Designing an antibody against a SiaC family protein

An arginine near the end of a helix stands out at this site, a long, positively charged side chain on a largely helical surface with several acidic residues. The target is a SiaC family regulatory phosphoprotein domain-containing protein from Salinivirgaceae, possibly just one domain of it, and the binder is an antibody Fv.

Target sequence: MSIYIHEPTSDLPSITLDSRTGTFEIGGTSFPEDAHEFFKPVLEWIDEFMEDPLDELCLCFKLTYYNTSSSKIIHTIFEKFEELYDKGYAITIEWYHDAEDEDMYESGLAYKERIDIPFEIIEM

Starting design: VH: EVQLQESGPGLVQPSQSLSITCTVSGFSLTDKNVHWVRQSPGKGLEWLGVIWGDGDTRYNAAFISRLSISKDNSKSQVFFKMNSLQTNDTAIYFCVRGYGKQFRLDYWGQGTLVTVSA VL: DVLMTQTPLSLPVSLGDQASISCRSSQTLDTDIMPGTVEWYLQKPGQSPKLLIYKNSRLASGVPDRFSGSGSGTDFTLKISRVEAADLGVYYCFQDFQDPPTFGGGTKLEIK

Co-folded model of the target and the binder:
Amino acid sequence: MSIYIHEPTSDLPSITLDSRTGTFEIGGTSFPEDAHEFFKPVLEWIDEFMEDPLDELCLCFKLTYYNTSSSKIIHTIFEKFEELYDKGYAITIEWYHDAEDEDMYESGLAYKERIDIPFEIIEM
Amino acid sequence: EVQLQESGPGLVQPSQSLSITCTVSGFSLTDKNVHWVRQSPGKGLEWLGVIWGDGDTRYNAAFISRLSISKDNSKSQVFFKMNSLQTNDTAIYFCVRGYGKQFRLDYWGQGTLVTVSA
Amino acid sequence: DVLMTQTPLSLPVSLGDQASISCRSSQTLDTDIMPGTVEWYLQKPGQSPKLLIYKNSRLASGVPDRFSGSGSGTDFTLKISRVEAADLGVYYCFQDFQDPPTFGGGTKLEIK
């Protein structure tokens, strides 16, 4: 039920969520005026997915920029999937950054130090 | 069933070293972290340090000059060593399992009393 | 070091009462990317501490839902909706967001 797609704009990220394949991908720029309202369908999709999850899934973050309100949503997403990880589901996080983007690299390291899910930081 | 059990000397003289062995069961030392916490009447609960599943360690800066933590994964044992004990190091010493990267100290040993007295 | 100040130091109750325990940190526990949280532990007489709540509000396994937690920044609270005899003992808050990790001084929940 179970595919959600958002096409990117200059201020809003691309999003692809597919419960059939366990795909969760967010990329581009996240600078919404109201992050809670923008991400509400994403959080609702995750809540529905978590009622009957696949055994394996990959969360892929290919962001080039995000604001503080988006950071809070990213944290909420990680907390939701940590509940599945604690139950034994095979979850991985892939956090991408451009080679020259030290800020995105450091953000990935900061999450990796506190998030229990296997967390790969990947240079693009 | 997860269990941790401390084995220590009980009585230590000032300036001597303390060694405590924590024997664990019900989990692998490669999968979980083991923390050390002590409890004393004067200072309450104090976090001392941790050894991670991969063998990395982190110590409370107040103790780092005299504290070392190591382990033997195959024997399910964690080793706590603290040098230069003084009377204010008298406390109950616990080994504690941590779940994940945030310090969720979910299973505690029974504790071992260490008294530092001349 | 971050000082975790608990109030009250002693909380006398009757069984069935509500109880509320406060924990305040001397500085924010928040980091640049996530809000800081505390954990709550109960130590019954003659026993080791036992985890009750982590991440402010999540109940540890086997902890009844009459326990709840909340808070942010510097102010954190544990609540018990109806105190039972098994709930008596000393409650400690704990933070691991600022180095070194530190415990509160404790709050003794006891019968009037």
């Amino acid at each position: 039920m179970s595919i959600y797609i958002h096409e990117p704009t200059s201020d809003l990220p691309s999003i692809t969520l597919d419960s059939r394949t366990g795909t969760f991908e967010i990329g581009g720029t996240s600078f919404p005026e109201d992050a809670h309202e923008f991400f509400k369908p994403v959080l609702e999709w995750i809540d529905e997915f978590m009622e009957d999850p696949l055994d394996e899934l990959c969360l892929c973050f290919k962001l080039t920029y995000y604001n503080t309100s988006s950071s809070k949503i990213i944290h909420t997403i990680f907390e939701k999937f940590e509940e599945l990880y604690d139950k034994g589901y095979a979850i991985t996080i892939e956090w991408y950054h451009d080679a020259e983007d030290e800020d995105m690299y450091e953000s990935g390291l900061a999450y990796k130090e506190r998030i229990d899910i296997p967390f790969e930081i990947i240079e693009m | 069933e997860v269990q941790l059990q401390e084995s220590g000397p009980g009585l230590v003289q000032p300036s001597q070293s303390l060694s405590i062995t924590c024997t664990v069961s019900g989990f692998s030392l490669t999968d979980k972290n083991v923390h050390w916490v002590r409890q004393s009447p004067g200072k309450g609960l104090e976090w001392l340090g941790v050894i991670w599943g991969d063998g990395d360690t982190r110590y409370n800066a107040a103790f780092i000059s005299r504290l070392s933590i190591s382990k033997d994964n195959s024997k399910s044992q964690v080793f706590f060593k603290m040098n230069s004990l003084q009377t204010n190091d008298t406390a109950i010493y616990f080994c504690v399992r941590g779940y994940g990267k945030q310090f969720r100290l979910d299973y505690w040993g029974q504790g071992t009393l260490v008294t530092v007295s001349a | 070091d971050v000082l975790m100040t608990q109030t009250p130091l002693s909380l006398p109750v009757s069984l069935g009462d509500q109880a509320s325990i406060s924990c305040r940190s001397s500085q924010t526990l928040d980091t640049d990317i996530m809000p800081g949280t505390v954990e709550w532990y109960l130590q019954k007489p003659g026993q080791s501490p036992k985890l009750l709540i982590y991440k402010n509000s999540r109940l540890a396994s086997g902890v009844p839902d009459r326990f709840s937690g909340s808070g942010s920044g510097t102010d954190f609270t544990l609540k018990i909706s109806r105190v039972e005899a098994a709930d008596l003992g000393v409650y400690y808050c704990f933070q691991d967001f600022q180095d070194p990790p530190t415990f509160g001084g404790g709050t003794k929940l006891e019968i009037k």

All structures here are computed, as is every verdict on whether binding rises, falls or holds; nothing is measured. Heavy and light chain residues carry H: and L:, target residues have no prefix, and numbering runs sequentially along each chain. Each step is compared with the running best, whose place it takes only by ranking higher.

1. What does L:p.Phe97Val do in CDR-L3? The variant ranks lower. The phenylalanine lies against that arginine, Arg114, and with valine the complex cannot be modelled reliably. A short, branched side chain probably cannot replace the broad surface of the ring.

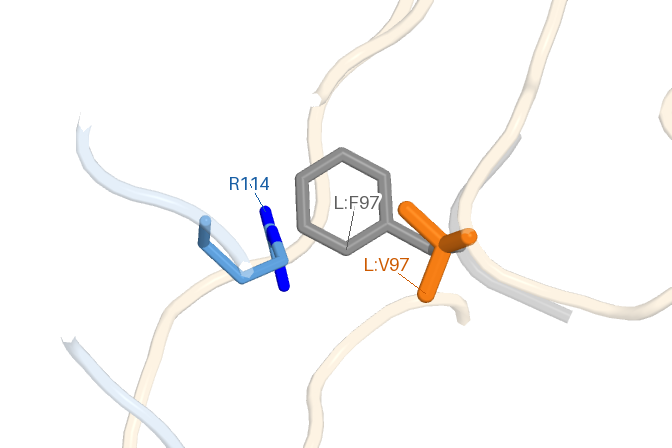
L:p.Phe97Val beside Arg114, with the old side chain gray, the new one orange and target residues blue. The close-ups each come from a single predicted structure, whose polar contacts are dashed; only those that persist from model to model count as bonds in the text.

2. How does H:p.Gly100Pro fare in CDR-H3? It gives a poorer predicted binder. The glycine only grazes Asp116, and the proline variant has no dependable pose. Proline may restrict the backbone just before H:Lys101, which hydrogen bonds to the main chain of Lys112 and Ile115.

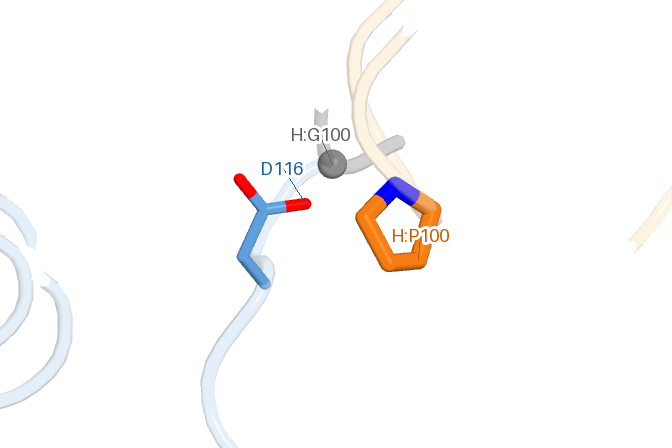
H:p.Gly100Pro with Asp116.

3. What comes of combining H:p.Tyr99Ala, L:p.Ile33Leu and L:p.Arg58His? The design ranks higher and becomes the running best. In CDR-L1, the isoleucine rested on Ala110 and Tyr111, with a backbone hydrogen bond to Ser71. Leucine instead meets Tyr66, Ser107 and Tyr111, its backbone bonding to Tyr111, while L:Asp32 takes over the Ser71 bond.

H:Ala99 gives up the tyrosine's hydrogen bond to Asp86, L:His58 in CDR-L2 drops the salt bridge to Glu83, and H:Lys101 loses its hold on Arg114 and Ile115. A better fit for leucine may outweigh these losses, but no substitution is tested alone here.

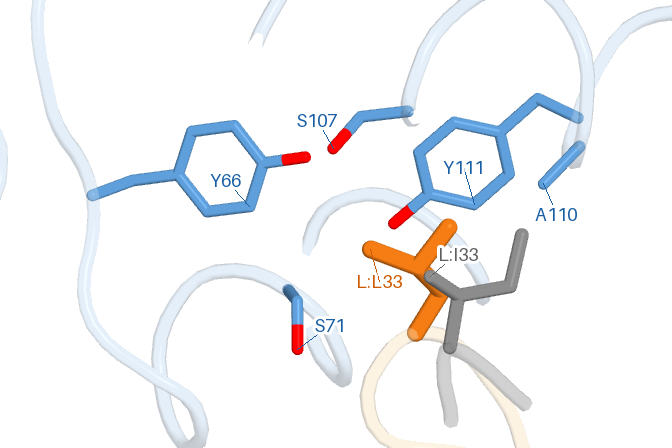
L:p.Ile33Leu among Tyr66, Ser71, Ser107, Ala110 and Tyr111.

4. What about L:p.Pro35Phe, further along CDR-L1? This is expected to be a stronger binder, and it is carried forward. Proline sat against His75, whereas phenylalanine leans on Lys72 and hydrogen bonds to His75 through its backbone. Replacing proline frees a backbone NH and adds a large ring, and either could help. Elsewhere, H:Arg104 pairs with Asp86 and L:His58 bonds to Glu83.

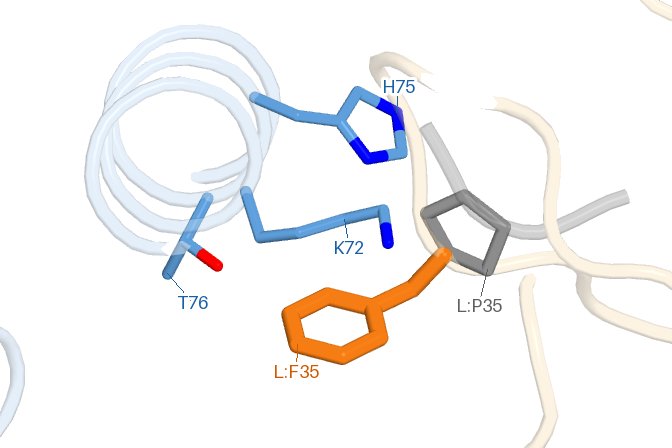
L:p.Pro35Phe near Lys72, His75 and Thr76.

5. How do H:p.Gly100Ala, L:p.Met34Leu and L:p.Phe97Leu behave together? The result ranks far lower. Before the change, the glycine skims Asp116, the methionine nestles against His75, Tyr111 and Arg114, and the phenylalanine covers Arg114. Afterwards, no trustworthy pose emerges. Disturbing the packing around Arg114 is a plausible cause, though the blame cannot be divided.

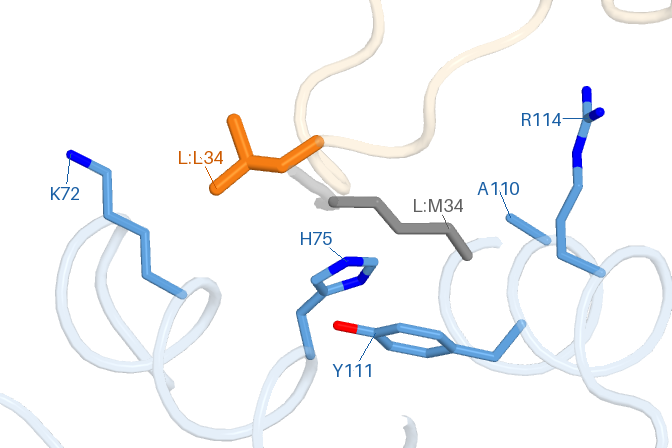
L:p.Met34Leu with His75, Ala110, Tyr111 and Arg114.

6. Where do L:p.Asp30Glu, L:p.Thr31Asn and L:p.His58Arg lead? They yield a better predicted binder, the new running best. Aspartate hardly reached Lys72, but glutamate, one carbon longer, lies along it and forms a salt bridge. L:Asn31 keeps the threonine's backbone bond to Lys72.

The restored L:Arg58 trades histidine's hydrogen bond to Glu83 for a salt bridge and a main-chain hydrogen bond at Glu79, while still resting on Glu83. L:Lys55 also pairs with Glu79. Better charge matching probably helps, although the credit belongs to the set.

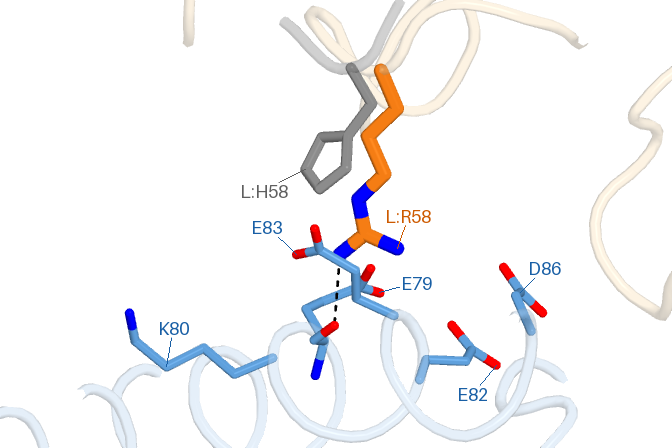
L:p.His58Arg beside Glu79, Glu82 and Glu83.

7. What follows from H:p.Gly100Val, H:p.Lys101Tyr and L:p.Leu33Ile? Predicted binding is much weaker. Valine makes no lasting contact, and tyrosine lies on Lys112 and Glu113 without any of the lysine's hydrogen bonds. Isoleucine loses Tyr66 and shifts its backbone bond from Tyr111 to Ser71. The H:Arg104 bridge to Asp86 also goes, and new links from L:Lys55 to Arg114 and Asp116 apparently do not compensate.

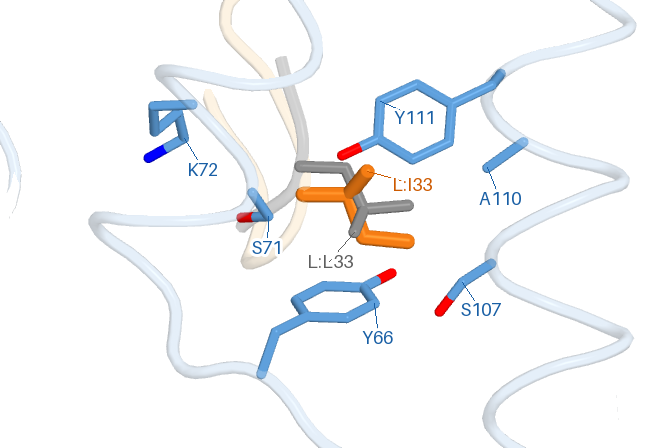
L:p.Leu33Ile with Tyr66, Ser71, Ser107 and Tyr111.

8. And H:p.Arg104Tyr with L:p.Asp30Glu's position changed again, as L:p.Glu30Gln, plus L:p.Asn31Glu? This combination ranks far lower. In the running best, H:Arg104 bridges to Asp86 and Asp116, while L:Glu30 and L:Asn31 hold Lys72. The variant cannot be placed with confidence. Neutral tyrosine and glutamine cannot form those salt bridges, which may account for some of the fall.

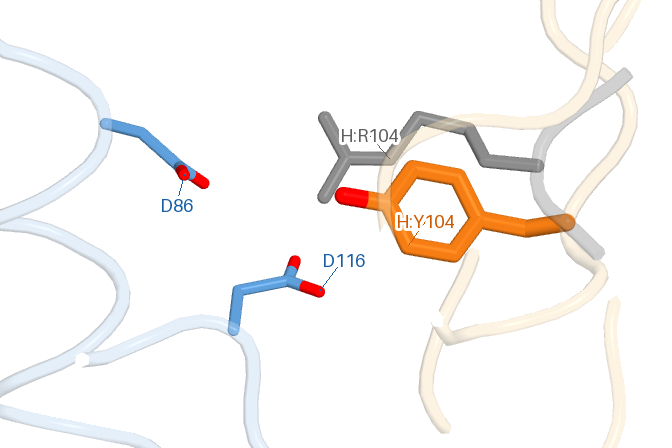
H:p.Arg104Tyr with Asp86 and Asp116.

9. What does L:p.Met34Leu do by itself? It makes a poorer predicted binder. Leucine keeps His75, Tyr111 and Arg114 but misses Ala110, which methionine now touches. L:Phe35 picks up Thr76, and L:Glu30 stops packing against Lys72. The flexible, unbranched methionine seems to fit this space better. The drop is smaller than in step 5, suggesting that the other substitutions there added to the cost.

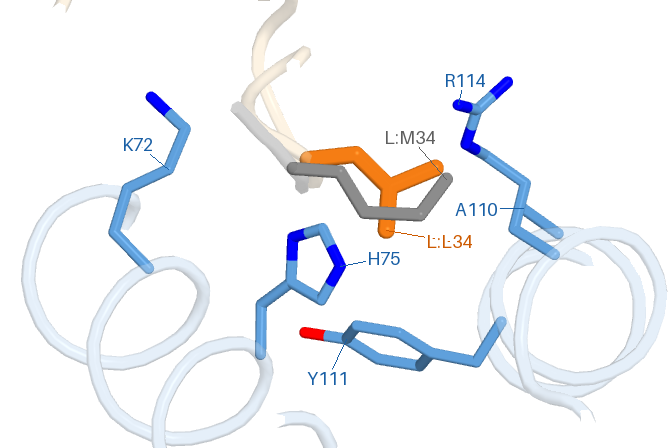
L:p.Met34Leu among Lys72, His75, Ala110, Tyr111 and Arg114.

10. How is L:p.Asn31Gln received? The design is expected to be a much weaker binder. Asparagine bonds to Lys72 through its backbone, which glutamine could in principle do too, yet no reliable pose is found. The contacts do not explain this. Since threonine also made that bond, the loop may simply need a short side chain here.

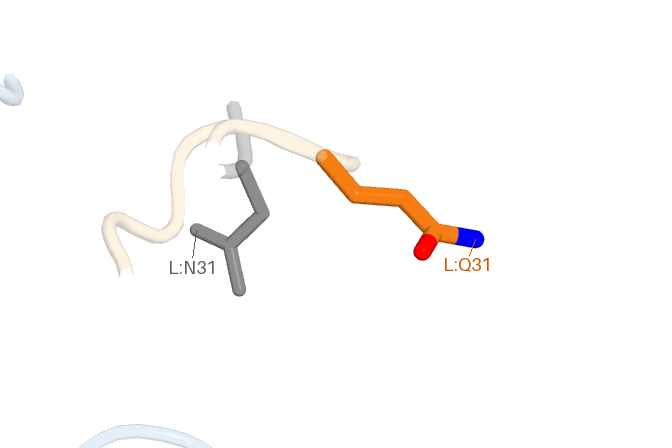
L:p.Asn31Gln, with no target residue close enough to draw.

11. What happens with L:p.Asp32Leu, L:p.Leu33Phe and L:p.Lys55Glu? The variant falls far down the ranking. The original residues supply a backbone bond to Ser71, packing around Tyr111, and salt bridges to Glu79 and Glu82, respectively. Their replacements leave the binding mode uncertain. Glutamate at L:55 would face like charges, so repulsion is a likely contributor.

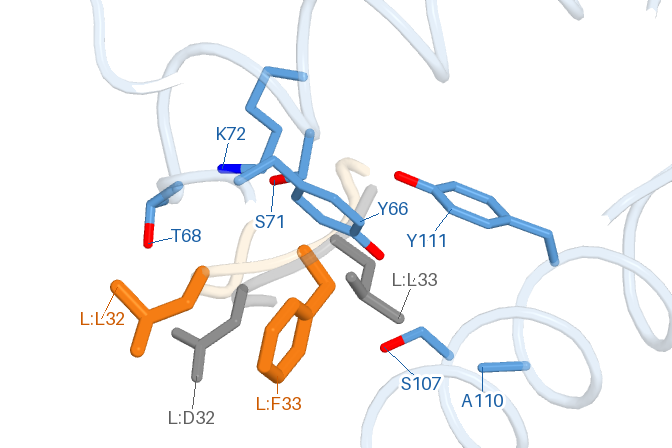
L:p.Leu33Phe and L:p.Asp32Leu laid onto the earlier design's pose, near Tyr66, Ser71, Lys72 and Tyr111.

12. What is the effect of L:p.Leu33Ile, L:p.Phe35Pro and L:p.Asp96Ser? Together they give a far poorer predicted binder, with no convincing pose. The first two reverse earlier substitutions, at positions that now hold Tyr111 and His75. The third removes the CDR-L3 carboxylate that pairs with Arg114, a charge serine cannot supply. Any of them could be responsible.

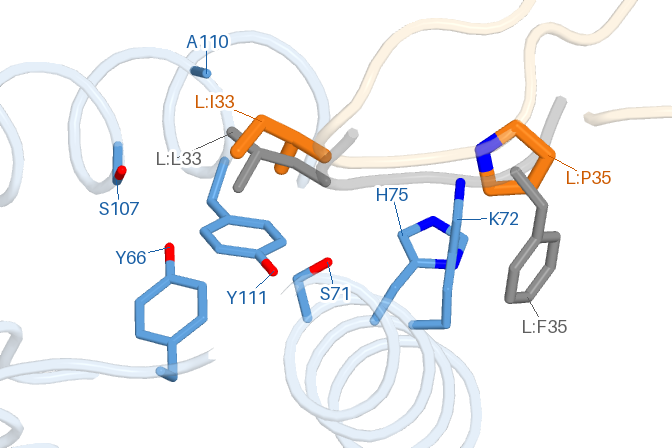
L:p.Leu33Ile and L:p.Phe35Pro near Tyr66, Lys72, His75 and Tyr111.

13. How does L:p.Leu33Phe fare alone? It ranks lower. The ring keeps Ser107 and Tyr111 and adds Ala110, but loses Tyr66 and the backbone bond to Tyr111. L:Glu30 packing on Lys72 and the L:Arg58 bridge to Glu79 also disappear, hinting that the extra bulk shifts how the antibody sits.

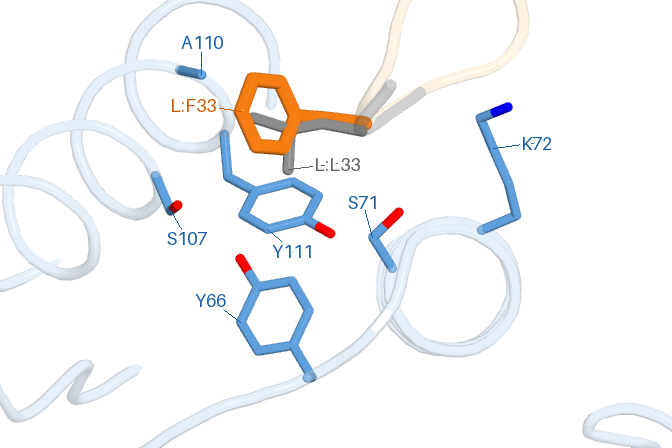
L:p.Leu33Phe among Tyr66, Ser107, Ala110 and Tyr111.

14. What do H:p.Gly100Lys, H:p.Lys101Thr and L:p.Leu33Tyr produce? A much weaker binder is expected. The new lysine finds no stable partner, and threonine bonds only to Asp116, probably being too short to reach the main chain of Lys112 and Ile115. Tyrosine behaves like the phenylalanine of step 13, gaining Ala110 but losing Tyr66 and the Tyr111 bond. Contacts with Lys72, His75 and Glu79 also thin out, so no single cause stands out.

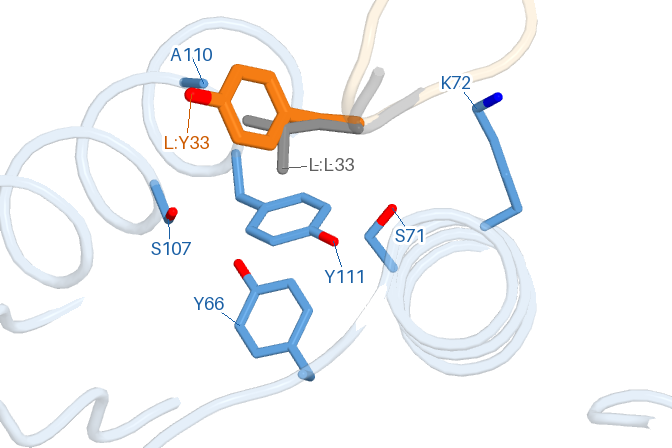
L:p.Leu33Tyr with Tyr66, Ser107, Ala110 and Tyr111.

15. What does L:p.Phe35Gly bring? It ranks much lower. Phenylalanine by now packs against His75 as well as bonding to it, whereas glycine merely brushes Lys72 and His75. L:Leu33 slips off Tyr66, and a new hydrogen bond from L:Tyr54 to Asp86 does not rescue the design. Glycine also has a backbone NH, so the advantage over proline in step 4 probably depends on the side chain, through packing or by steadying the loop.

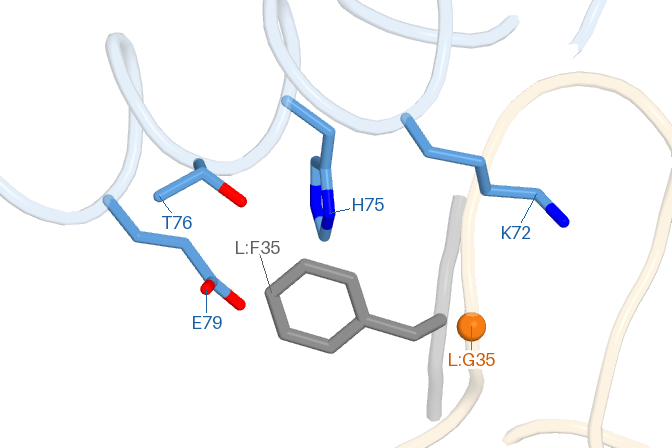
L:p.Phe35Gly near Lys72, His75, Thr76 and Glu79.

16. Does L:p.Tyr54His, in the framework, change anything? The ranking is about the same, so the running best stays. Tyrosine scarcely touches Asp86 and histidine has no consistent contact, suggesting that little rests on this swap.

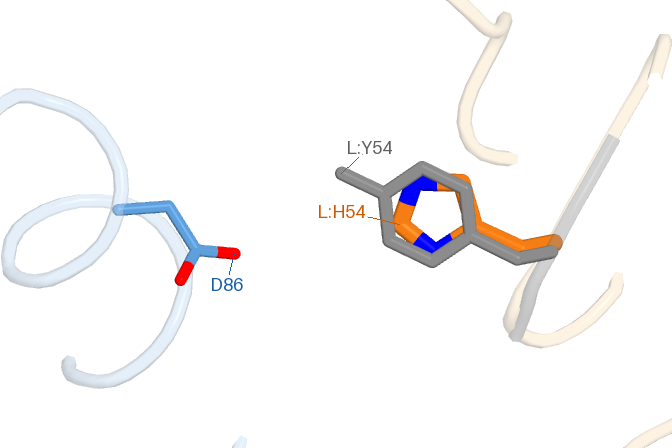
L:p.Tyr54His beside Asp86.

The overall best is the design from step 6. It carries H:p.Tyr99Ala, L:p.Asp30Glu, L:p.Thr31Asn, L:p.Ile33Leu and L:p.Pro35Phe, with L:Arg58 back as it began. It ranks far higher than the start, though its predicted interface is only moderately confident.

Final design: VH: EVQLQESGPGLVQPSQSLSITCTVSGFSLTDKNVHWVRQSPGKGLEWLGVIWGDGDTRYNAAFISRLSISKDNSKSQVFFKMNSLQTNDTAIYFCVRGAGKQFRLDYWGQGTLVTVSA VL: DVLMTQTPLSLPVSLGDQASISCRSSQTLENDLMFGTVEWYLQKPGQSPKLLIYKNSRLASGVPDRFSGSGSGTDFTLKISRVEAADLGVYYCFQDFQDPPTFGGGTKLEIK

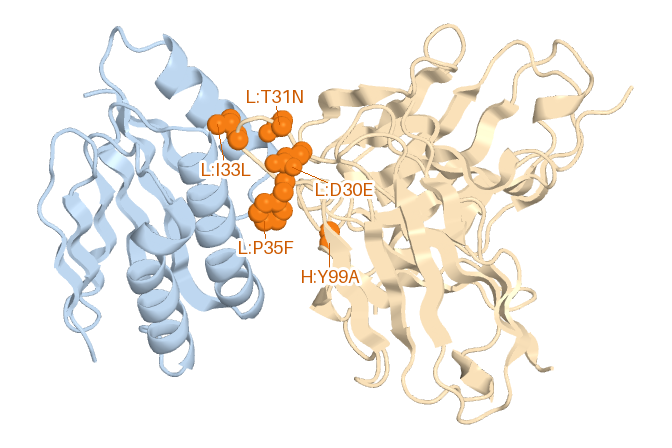
The whole final complex, with the target pale blue, the binder pale orange and side chains that differ from the start as orange spheres.

For this target, the predictions favor a closely fitted CDR-L1: leucine at L:33 against Tyr66 and Tyr111, flexible methionine at L:34 reaching Ala110, a ring at L:35 against His75, and a short polar residue at L:31. Around Arg114, they favor aromatic L:Phe97, with acidic L:Asp96 and the packing of H:Gln102 retained.

Matching charges complete the modelled interface, although their support comes from combined substitutions. L:Glu30 meets Lys72, L:Lys55 and L:Arg58 face Glu79, Glu82 and Glu83, H:Arg104 meets Asp86 and Asp116, and H:Lys101 reaches the target's main chain. The predictions argue against rings at L:33, leucine at L:34, glycine or proline at L:35, glutamine at L:31 and valine at L:97. They also favor keeping glycine at H:100 and, more tentatively, not removing or reversing the paired charges.